# Minibinder design against outer membrane lipoprotein Blc

The target was outer membrane lipoprotein Blc from Alphaproteobacteria.

Target sequence: MKKRQTFVIAAAILALAGCSTFEAGPVGNRAVPEPAKAVEVDRYLGRWYELARYEAGFQKDCEGVTADYSLTEPGQIKVVNSCLKGSLQGKSERATGKAKVVDGSQNAKLRVSFFGPFYGDYWVLDHAEDYSWSIVGEPSGRYLWLLHRQSNPGSATLSRMKARAAELGYDVGLLRVTQQPAS

Starting binder: QEFDLSAIFYNPEVLAEFLEYMAEFLEKHFGDGNADDLSEEDEEELENMLWFLRSVLEDMADQ

Here is the predicted structure of the unmutated complex.
Amino acid sequence: MKKRQTFVIAAAILALAGCSTFEAGPVGNRAVPEPAKAVEVDRYLGRWYELARYEAGFQKDCEGVTADYSLTEPGQIKVVNSCLKGSLQGKSERATGKAKVVDGSQNAKLRVSFFGPFYGDYWVLDHAEDYSWSIVGEPSGRYLWLLHRQSNPGSATLSRMKARAAELGYDVGLLRVTQQPAS
Amino acid sequence: QEFDLSAIFYNPEVLAEFLEYMAEFLEKHFGDGNADDLSEEDEEELENMLWFLRSVLEDMADQ
């Protein structure tokens, strides 16, 4: 069993490396600004609902997307991402990871990992003063998330968040709206 | 060394590092048949890697 599993993983590596054609997804912002607004970590914790995103391979077919943040140790945040595949009635999928705050970023930059030495950059580009919403990107400009404390805060709120993302340089035409349960 | 996970979908070198890490993880934890002794953290990491690998394969199939 162990030798066969090692061969299967090794064969998958060779097949992907030898046969794969990687096409870069669209860049929605070629000049992602450094976060300019401080984040109070304690106020950022808790549940966030994704209202819209740039489509990502790791979120294919995800609806009902949530992210839950809690402190586990000083300077370490537990991250629980969840989605419903295909529709709000779909199978629940969940991933638990960890994040650390980037020193000197006014807590507006996190590095998030779900396994090993692999980290995603997580930049809080803007947020409401009451922490009701957050706009999250990362330096490549290929990913964007519009997050809110309510699952259905209304179309006027979503429109304002899209307008703010546009002011930050993002192509809002690349956003897909995420289905969420009624609040 | 740390790797940019977001690049896995457009950088084959990062994808190769992920697959090698996963292979080393499996050898470390299953090389002598002790899968029943995985810590909660190791189980979560394995589930995350398997979930992520599936996402990569699904994304490639849609290209």
């Amino acid at each position: 069993m162990k030798k066969r599993q090692t061969f299967v993983i090794a064969a998958a590596i060779l097949a992907l490396a030898g046969c794969s054609t990687f096409e870069a997804g669209p860049v929605g912002n070629r000049a992602v600004p450094e976060p300019a607004k401080a984040v109070e970590v304690d106020r950022y914790l808790g549940r966030w609902y994704e209202l819209a995103r740039y489509e990502a391979g790791f979120q294919k077919d995800c609806e009902g997307v949530t992210a839950d943040y809690s402190l586990t140790e000083p300077g370490q945040i537990k991250v629980v991402n969840s989605c419903l595949k295909g529709s709000l009635q779909g199978k629940s999928e969940r991933a638990t990871g960890k994040a650390k705050v980037v020193d000197g970023s006014q807590n507006a930059k996190l590095r998030v990992s779900f396994f090993g030495p692999f980290y995603g950059d997580y930049w809080v580009l803007d947020h409401a003063e009451d922490y009701s919403w957050s706009i999250v990107g990362e330096p490549s400009g290929r990913y964007l998330w519009l997050l809110h404390r309510q699952s259905n805060p209304g179309s006027a709120t979503l429109s304002r968040m899209k307008a703010r993302a546009a002011e930050l340089g993002y192509d809002v035409g690349l956003l897909r709206v995420t289905q969420q349960p009624a609040s | 060394q740390e790797f940019d996970l977001s690049a896995i979908f457009y950088n084959p070198e990062v994808l190769a590092e992920f697959l090698e890490y996963m292979a080393e993880f499996l050898e470390k934890h299953f090389g002598d048949g002790n899968a029943d002794d995985l810590s909660e953290e190791d189980e979560e990491e394995l589930e995350n890697m398997l979930w992520f690998l599936r996402s990569v394969l699904e994304d490639m199939a849609d290209q």

All structures and binding outcomes here are computed predictions, with no affinity measurements behind them.

## 1. Glycine 31 to proline

The first mutant changed glycine 31 to proline in the starting binder, which served as the baseline. This loop residue only grazed the target's Lys2.

With the swap, predicted affinity held, and the baseline was kept. Pro31 made the same faint contact. Proline restricts the backbone far more than glycine does, but this peripheral loop apparently had room for either.

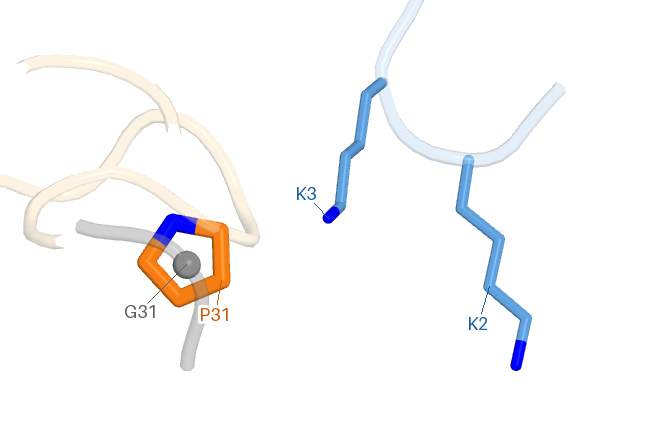
Glycine 31 to proline beside target Lys2 and Lys3, with the old side chain gray, the new one orange and target residues blue. Dashes in these pictures mark polar contacts in a single prediction; the text goes by what most predictions agree on, which may be fewer bonds.

## 2. Methionine 49 to aspartate

This mutant changed methionine 49 to aspartate in the binder's third helix, where the methionine rested against target Phe115.

Predicted affinity fell far below the baseline, and the swap was dropped. The mutant could not be placed reliably on the target, so its contacts were unknown. Burying a short, charged side chain against an aromatic ring, away from water, was probably too costly.

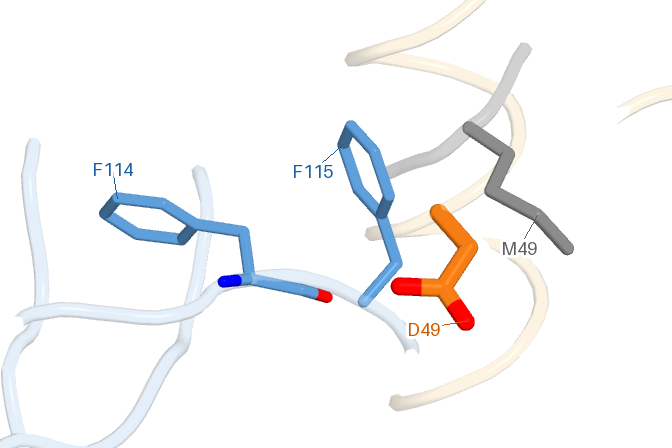
Methionine 49 to aspartate, with the mutant laid onto the earlier pose near target Phe114 and Phe115.

## 3. Glutamate 45 to phenylalanine

One helical turn earlier, glutamate 45 was swapped to phenylalanine. The glutamate lay against target Phe115 and hydrogen-bonded to the backbone of Gly116.

The prediction was that this swap weakened binding, and it was not kept. Phe45 made neither contact and only brushed target Phe114. Even beside an aromatic patch, a ring seemed a poor substitute for a polar group that could engage the target's backbone.

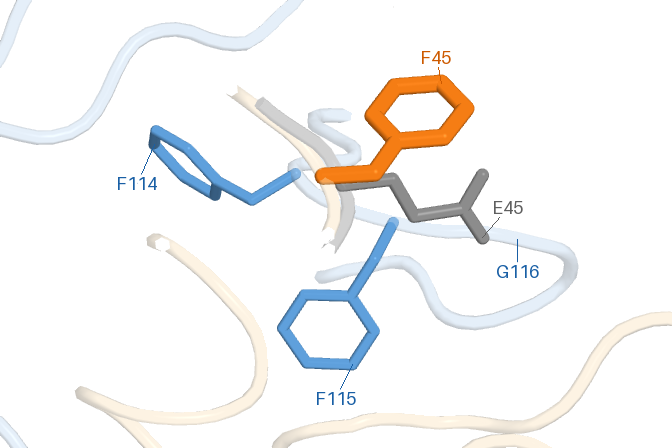
Glutamate 45 to phenylalanine near target Phe114, Phe115 and Gly116.

## 4. Glutamate 17 to alanine

In the binder's second helix, glutamate 17 was changed to alanine. The original side chain leaned on target Phe118.

Modelling suggested little effect on recognition of the target, so the baseline stood. Ala17 still reached Phe118, implying that the contact did not need the carboxylate. The binder's first helix lost contacts with target Gly57, Tyr119 and Tyr143 at no evident overall cost.

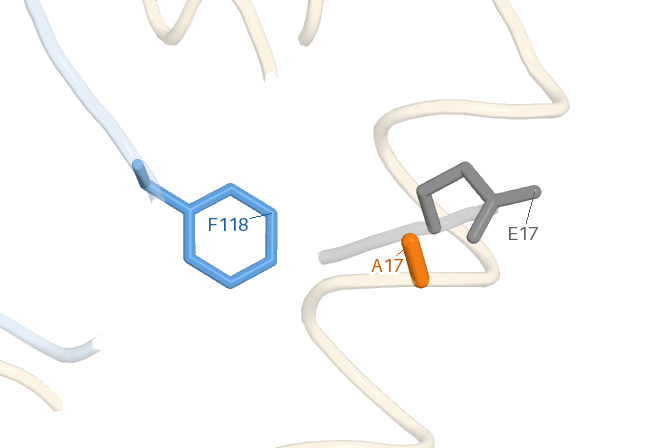
Glutamate 17 to alanine beside target Phe118.

## 5. Glutamate 2 to proline

This mutant changed glutamate 2 to proline in the binder's N-terminal loop. The glutamate formed salt bridges with target Lys100 and Arg111 and touched Tyr119.

With proline introduced, binding was expected to stay about the same, and the swap was set aside. The pose shifted, however. Pro2 settled against target Tyr122, Val136, Trp145 and Leu147, and binder Gln1 found partners in target Glu50, Gln59 and Val65. Binder Phe3 lost its hold on target Pro117 and Phe118. The new, largely nonpolar contacts may have offset the lost ones.

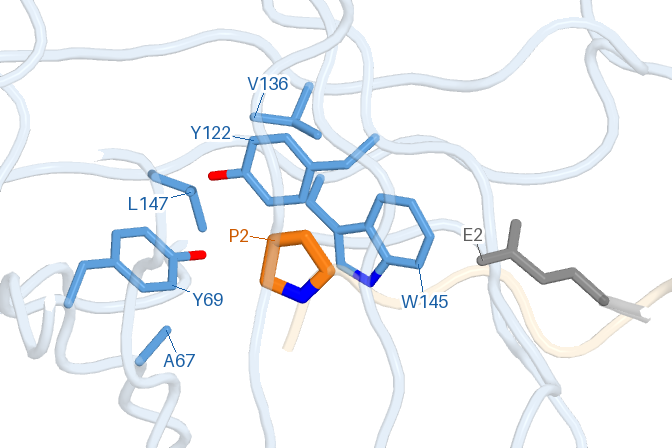
Glutamate 2 to proline, with the old binder laid onto the new pose near target Tyr122, Val136, Trp145 and Leu147.

## 6. Phenylalanine 9 to tryptophan

In the binder's first helix, phenylalanine 9 was swapped to tryptophan. Its ring sat against target Gly57 and Phe58.

Predicted affinity was essentially unchanged, as was the baseline. Trp9 instead met target Phe22 and Ala24 and hydrogen-bonded to Tyr143, while nearby binder residues lost contacts with target Tyr119, Arg142 and Tyr143. The larger ring appeared to trade one set of interactions for another of similar value.

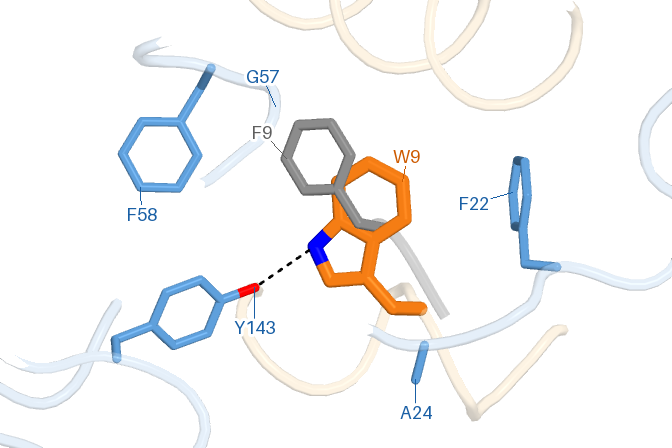
Phenylalanine 9 to tryptophan among target Phe22, Ala24, Gly57, Phe58 and Tyr143.

## 7. Leucine 19 to valine

This mutant changed leucine 19 to valine in the binder's second helix, where the leucine contacted Ile13 in a helix of the target.

The baseline's predicted affinity was retained, and the swap was not adopted. Val19 touched both Ile13 and Leu14. This aliphatic surface seemed to accept a shorter hydrophobic partner just as readily.

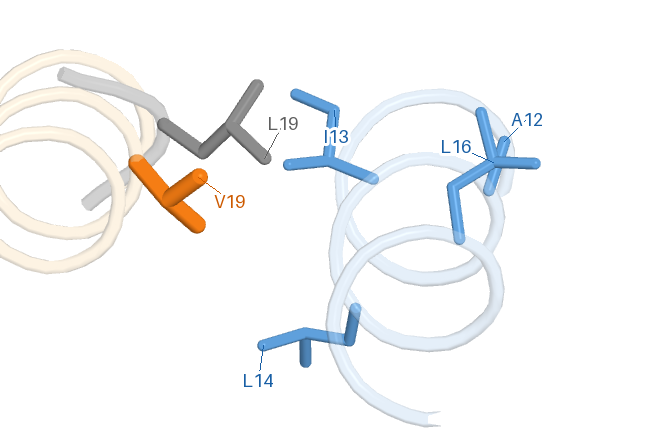
Leucine 19 to valine near target Ile13 and Leu14.

## 8. Methionine 49 to leucine

Here methionine 49, the third-helix residue resting on target Phe115, was changed to leucine.

The prediction was much stronger binding, and this mutant became the baseline. Leu49 kept the Phe115 contact. Binder Ile8 now reached target Phe115 and Phe118, and binder Tyr21 hydrogen-bonded to the backbone of target Gly116. Binder Ser6 and Trp51 each lost a hydrogen bond, and Ser55 eased away from target Phe58.

Leucine is branched and less flexible than methionine, so it may have seated the helices more snugly around Phe115. Together with the aspartate result, this pointed to a site needing a well-fitting nonpolar side chain.

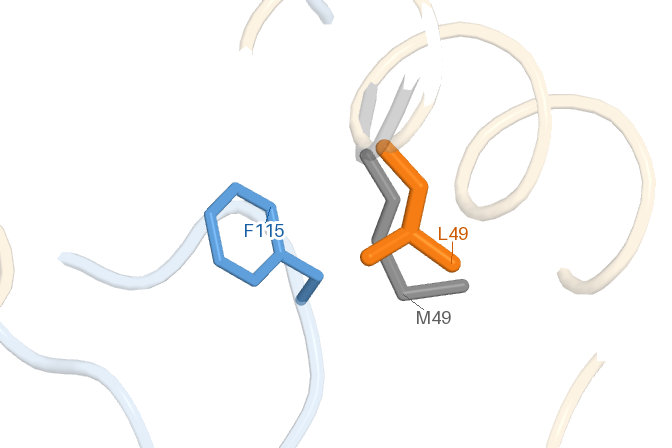
Methionine 49 to leucine against target Phe115.

## 9. Tyrosine 10 to aspartate

On the Leu49 baseline, tyrosine 10 was swapped to aspartate. The tyrosine lay in the loop after the binder's first helix and touched target Ala24.

Modelling suggested that the swap greatly hindered recognition, and it was discarded. Asp10 had no consistent partner, and the pose moved. The first helix lost contacts with target Phe115, Tyr119 and Tyr143, while binder Asp4 came close to the like-charged target Asp121. Binder Phe9 and Asp59 picked up target Phe22. In this background, the tyrosine may have helped keep the first helix in place.

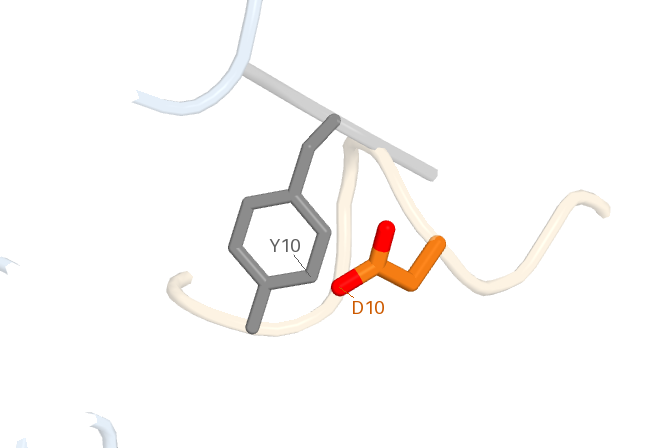
Tyrosine 10 to aspartate, with the old binder laid onto the new pose and no target residue near enough to draw.

## 10. Leucine 15 to valine

This mutant changed leucine 15 to valine in the binder's second helix. The leucine pressed against target Phe22.

With valine introduced, binding was expected to weaken sharply, so the baseline stayed. Val15 made no lasting target contact, although binder Val56 now touched Phe22. Binder Leu5 lost its packing against target Tyr119, Ile8 left target Phe115 and Phe118, and Asp4 again approached target Asp121. Valine was probably too short to reach Phe22, and it also suits helices less well than leucine.

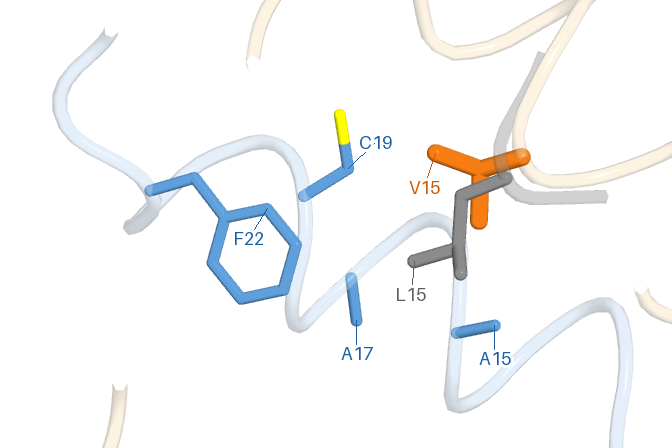
Leucine 15 to valine near target Ala17 and Phe22.

## 11. Serine 6 to methionine

In the binder's first helix, serine 6 was changed to methionine. The serine touched target Tyr143.

As a result, predicted affinity increased, and the mutant carrying Met6 and Leu49 became the baseline. Met6 kept the Tyr143 contact and extended to target Phe58. A long, flexible, nonpolar side chain likely filled space between these aromatic rings that serine had left open.

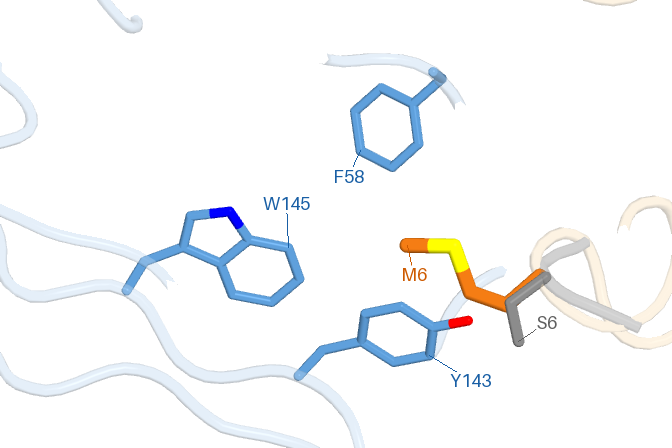
Serine 6 to methionine near target Phe58, Tyr143 and Trp145.

## 12. Tyrosine 10 to aspartate, with Met6 present

The swap of tyrosine 10 to aspartate was repeated on the new baseline, where the loop tyrosine still touched target Ala24.

Predicted affinity was about level with the baseline, and the swap was not carried forward. This time Asp10 stayed against Ala24. The two backgrounds differed only at position 6, so Met6 may have anchored the first helix well enough to make the tyrosine dispensable.

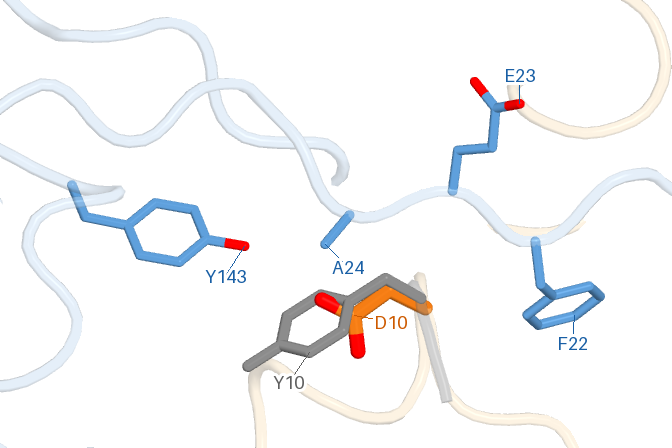
Tyrosine 10 to aspartate near target Phe22, Glu23, Ala24 and Tyr143.

## 13. Phenylalanine 3 to tyrosine

This mutant changed phenylalanine 3 to tyrosine in the binder's N-terminal loop. The residue lay over target Pro117 and Phe118, and its backbone hydrogen-bonded to the backbone of Pro117 and Tyr119.

The prediction was that binding stayed much the same, and the baseline was kept. Tyr3 preserved all these interactions, presumably because they depended on the ring and backbone alone. Elsewhere, binder Leu19 reached target Ala10 and binder Glu58 paired with target Lys85, without a clear benefit.

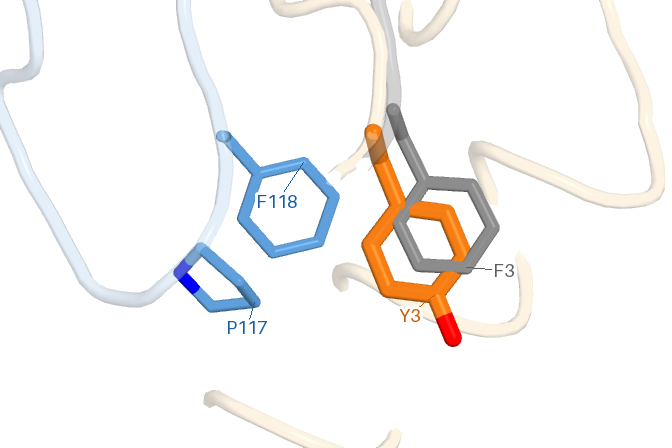
Phenylalanine 3 to tyrosine beside target Pro117 and Phe118.

## 14. Serine 55 to alanine

In the binder's third helix, serine 55 was swapped to alanine. On this baseline it only skimmed target Gly57 and Phe58.

Modelling suggested no real effect on recognition, and the swap was left out. Ala55 made the same glancing contacts, so the hydroxyl probably contributed little.

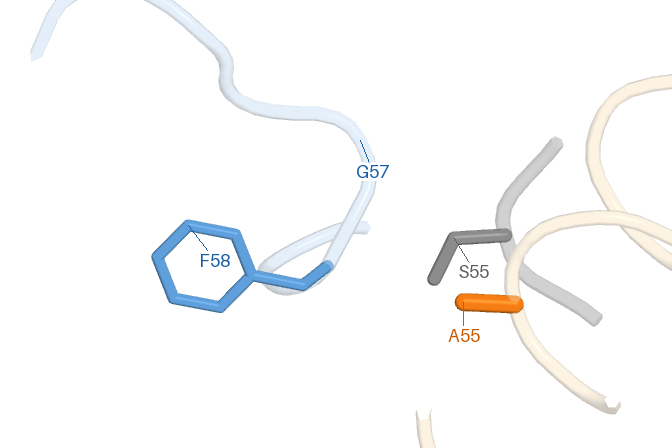
Serine 55 to alanine near target Gly57 and Phe58.

## 15. Asparagine 48 to aspartate

This mutant changed asparagine 48 to aspartate in the binder's third helix. The asparagine nestled against target Ala95, Phe114 and Phe115 and hydrogen-bonded to the backbone of Thr96 and Phe114.

With aspartate introduced, binding was expected to be far weaker, and the swap was rejected. Asp48 kept Ala95 and the Thr96 bond but lost both phenylalanines. Binder Val14 left target Phe118, and binder Trp51 lost target Cys83 and exchanged its hydrogen bond to target Phe58 for packing. Unlike an amide, a carboxylate cannot donate a hydrogen bond to a backbone carbonyl, and its charge likely suited the aromatic surroundings poorly.

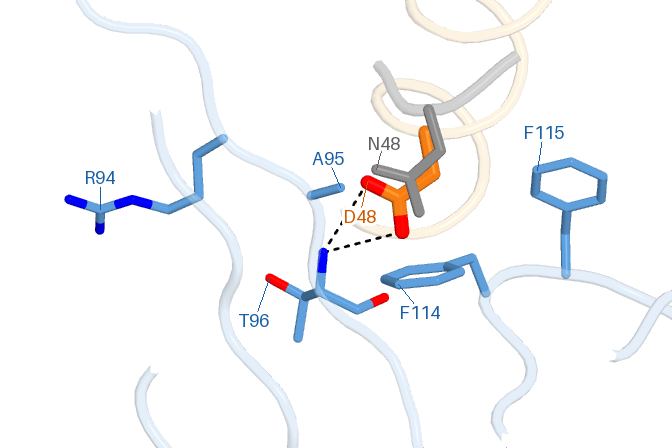
Asparagine 48 to aspartate near target Ala95, Thr96, Phe114 and Phe115.

## The resulting design

The best design combined methionine 49 to leucine with serine 6 to methionine. It had a confidently modelled interface and was predicted to bind far better than the starting binder.

Final binder: QEFDLMAIFYNPEVLAEFLEYMAEFLEKHFGDGNADDLSEEDEEELENLLWFLRSVLEDMADQ

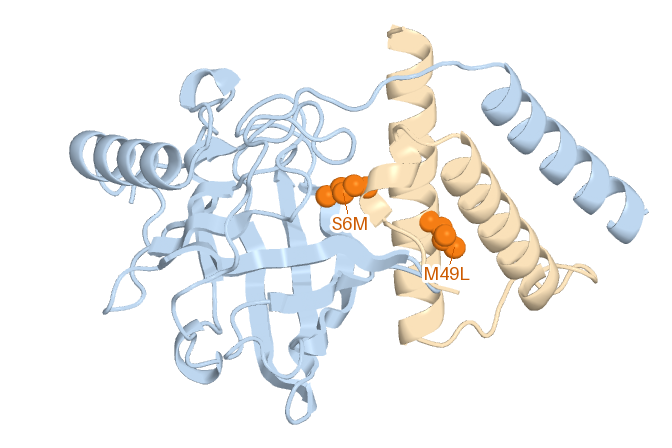
The whole final complex, with the target pale blue, the binder pale orange and the changed side chains as orange spheres.

## What the target wants from a binder

The predictions favored hydrophobic coverage of target Phe115 and Phe118, supplied by binder Leu5, Ile8, Phe18, Leu49 and Phe52. At position 49, leucine was much preferred to methionine. They also favored side chains with enough reach for neighboring aromatics: methionine at 6 for target Phe58 and Tyr143, and leucine at 15 for target Phe22.

Polar binder residues mattered where they met the target's backbone. The models preferred the neutral amide of Asn48 for target Thr96 and Phe114, and Glu45 for target Gly116. Binder positions 2, 3, 9, 17, 19, 31 and 55 tolerated the swaps tried, though proline at 2 shifted the pose.

The predictions argued against aspartate at 48 or 49, phenylalanine at 45 and valine at 15. Aspartate at 10 was tolerated only alongside Met6, so Tyr10 remained the safer choice.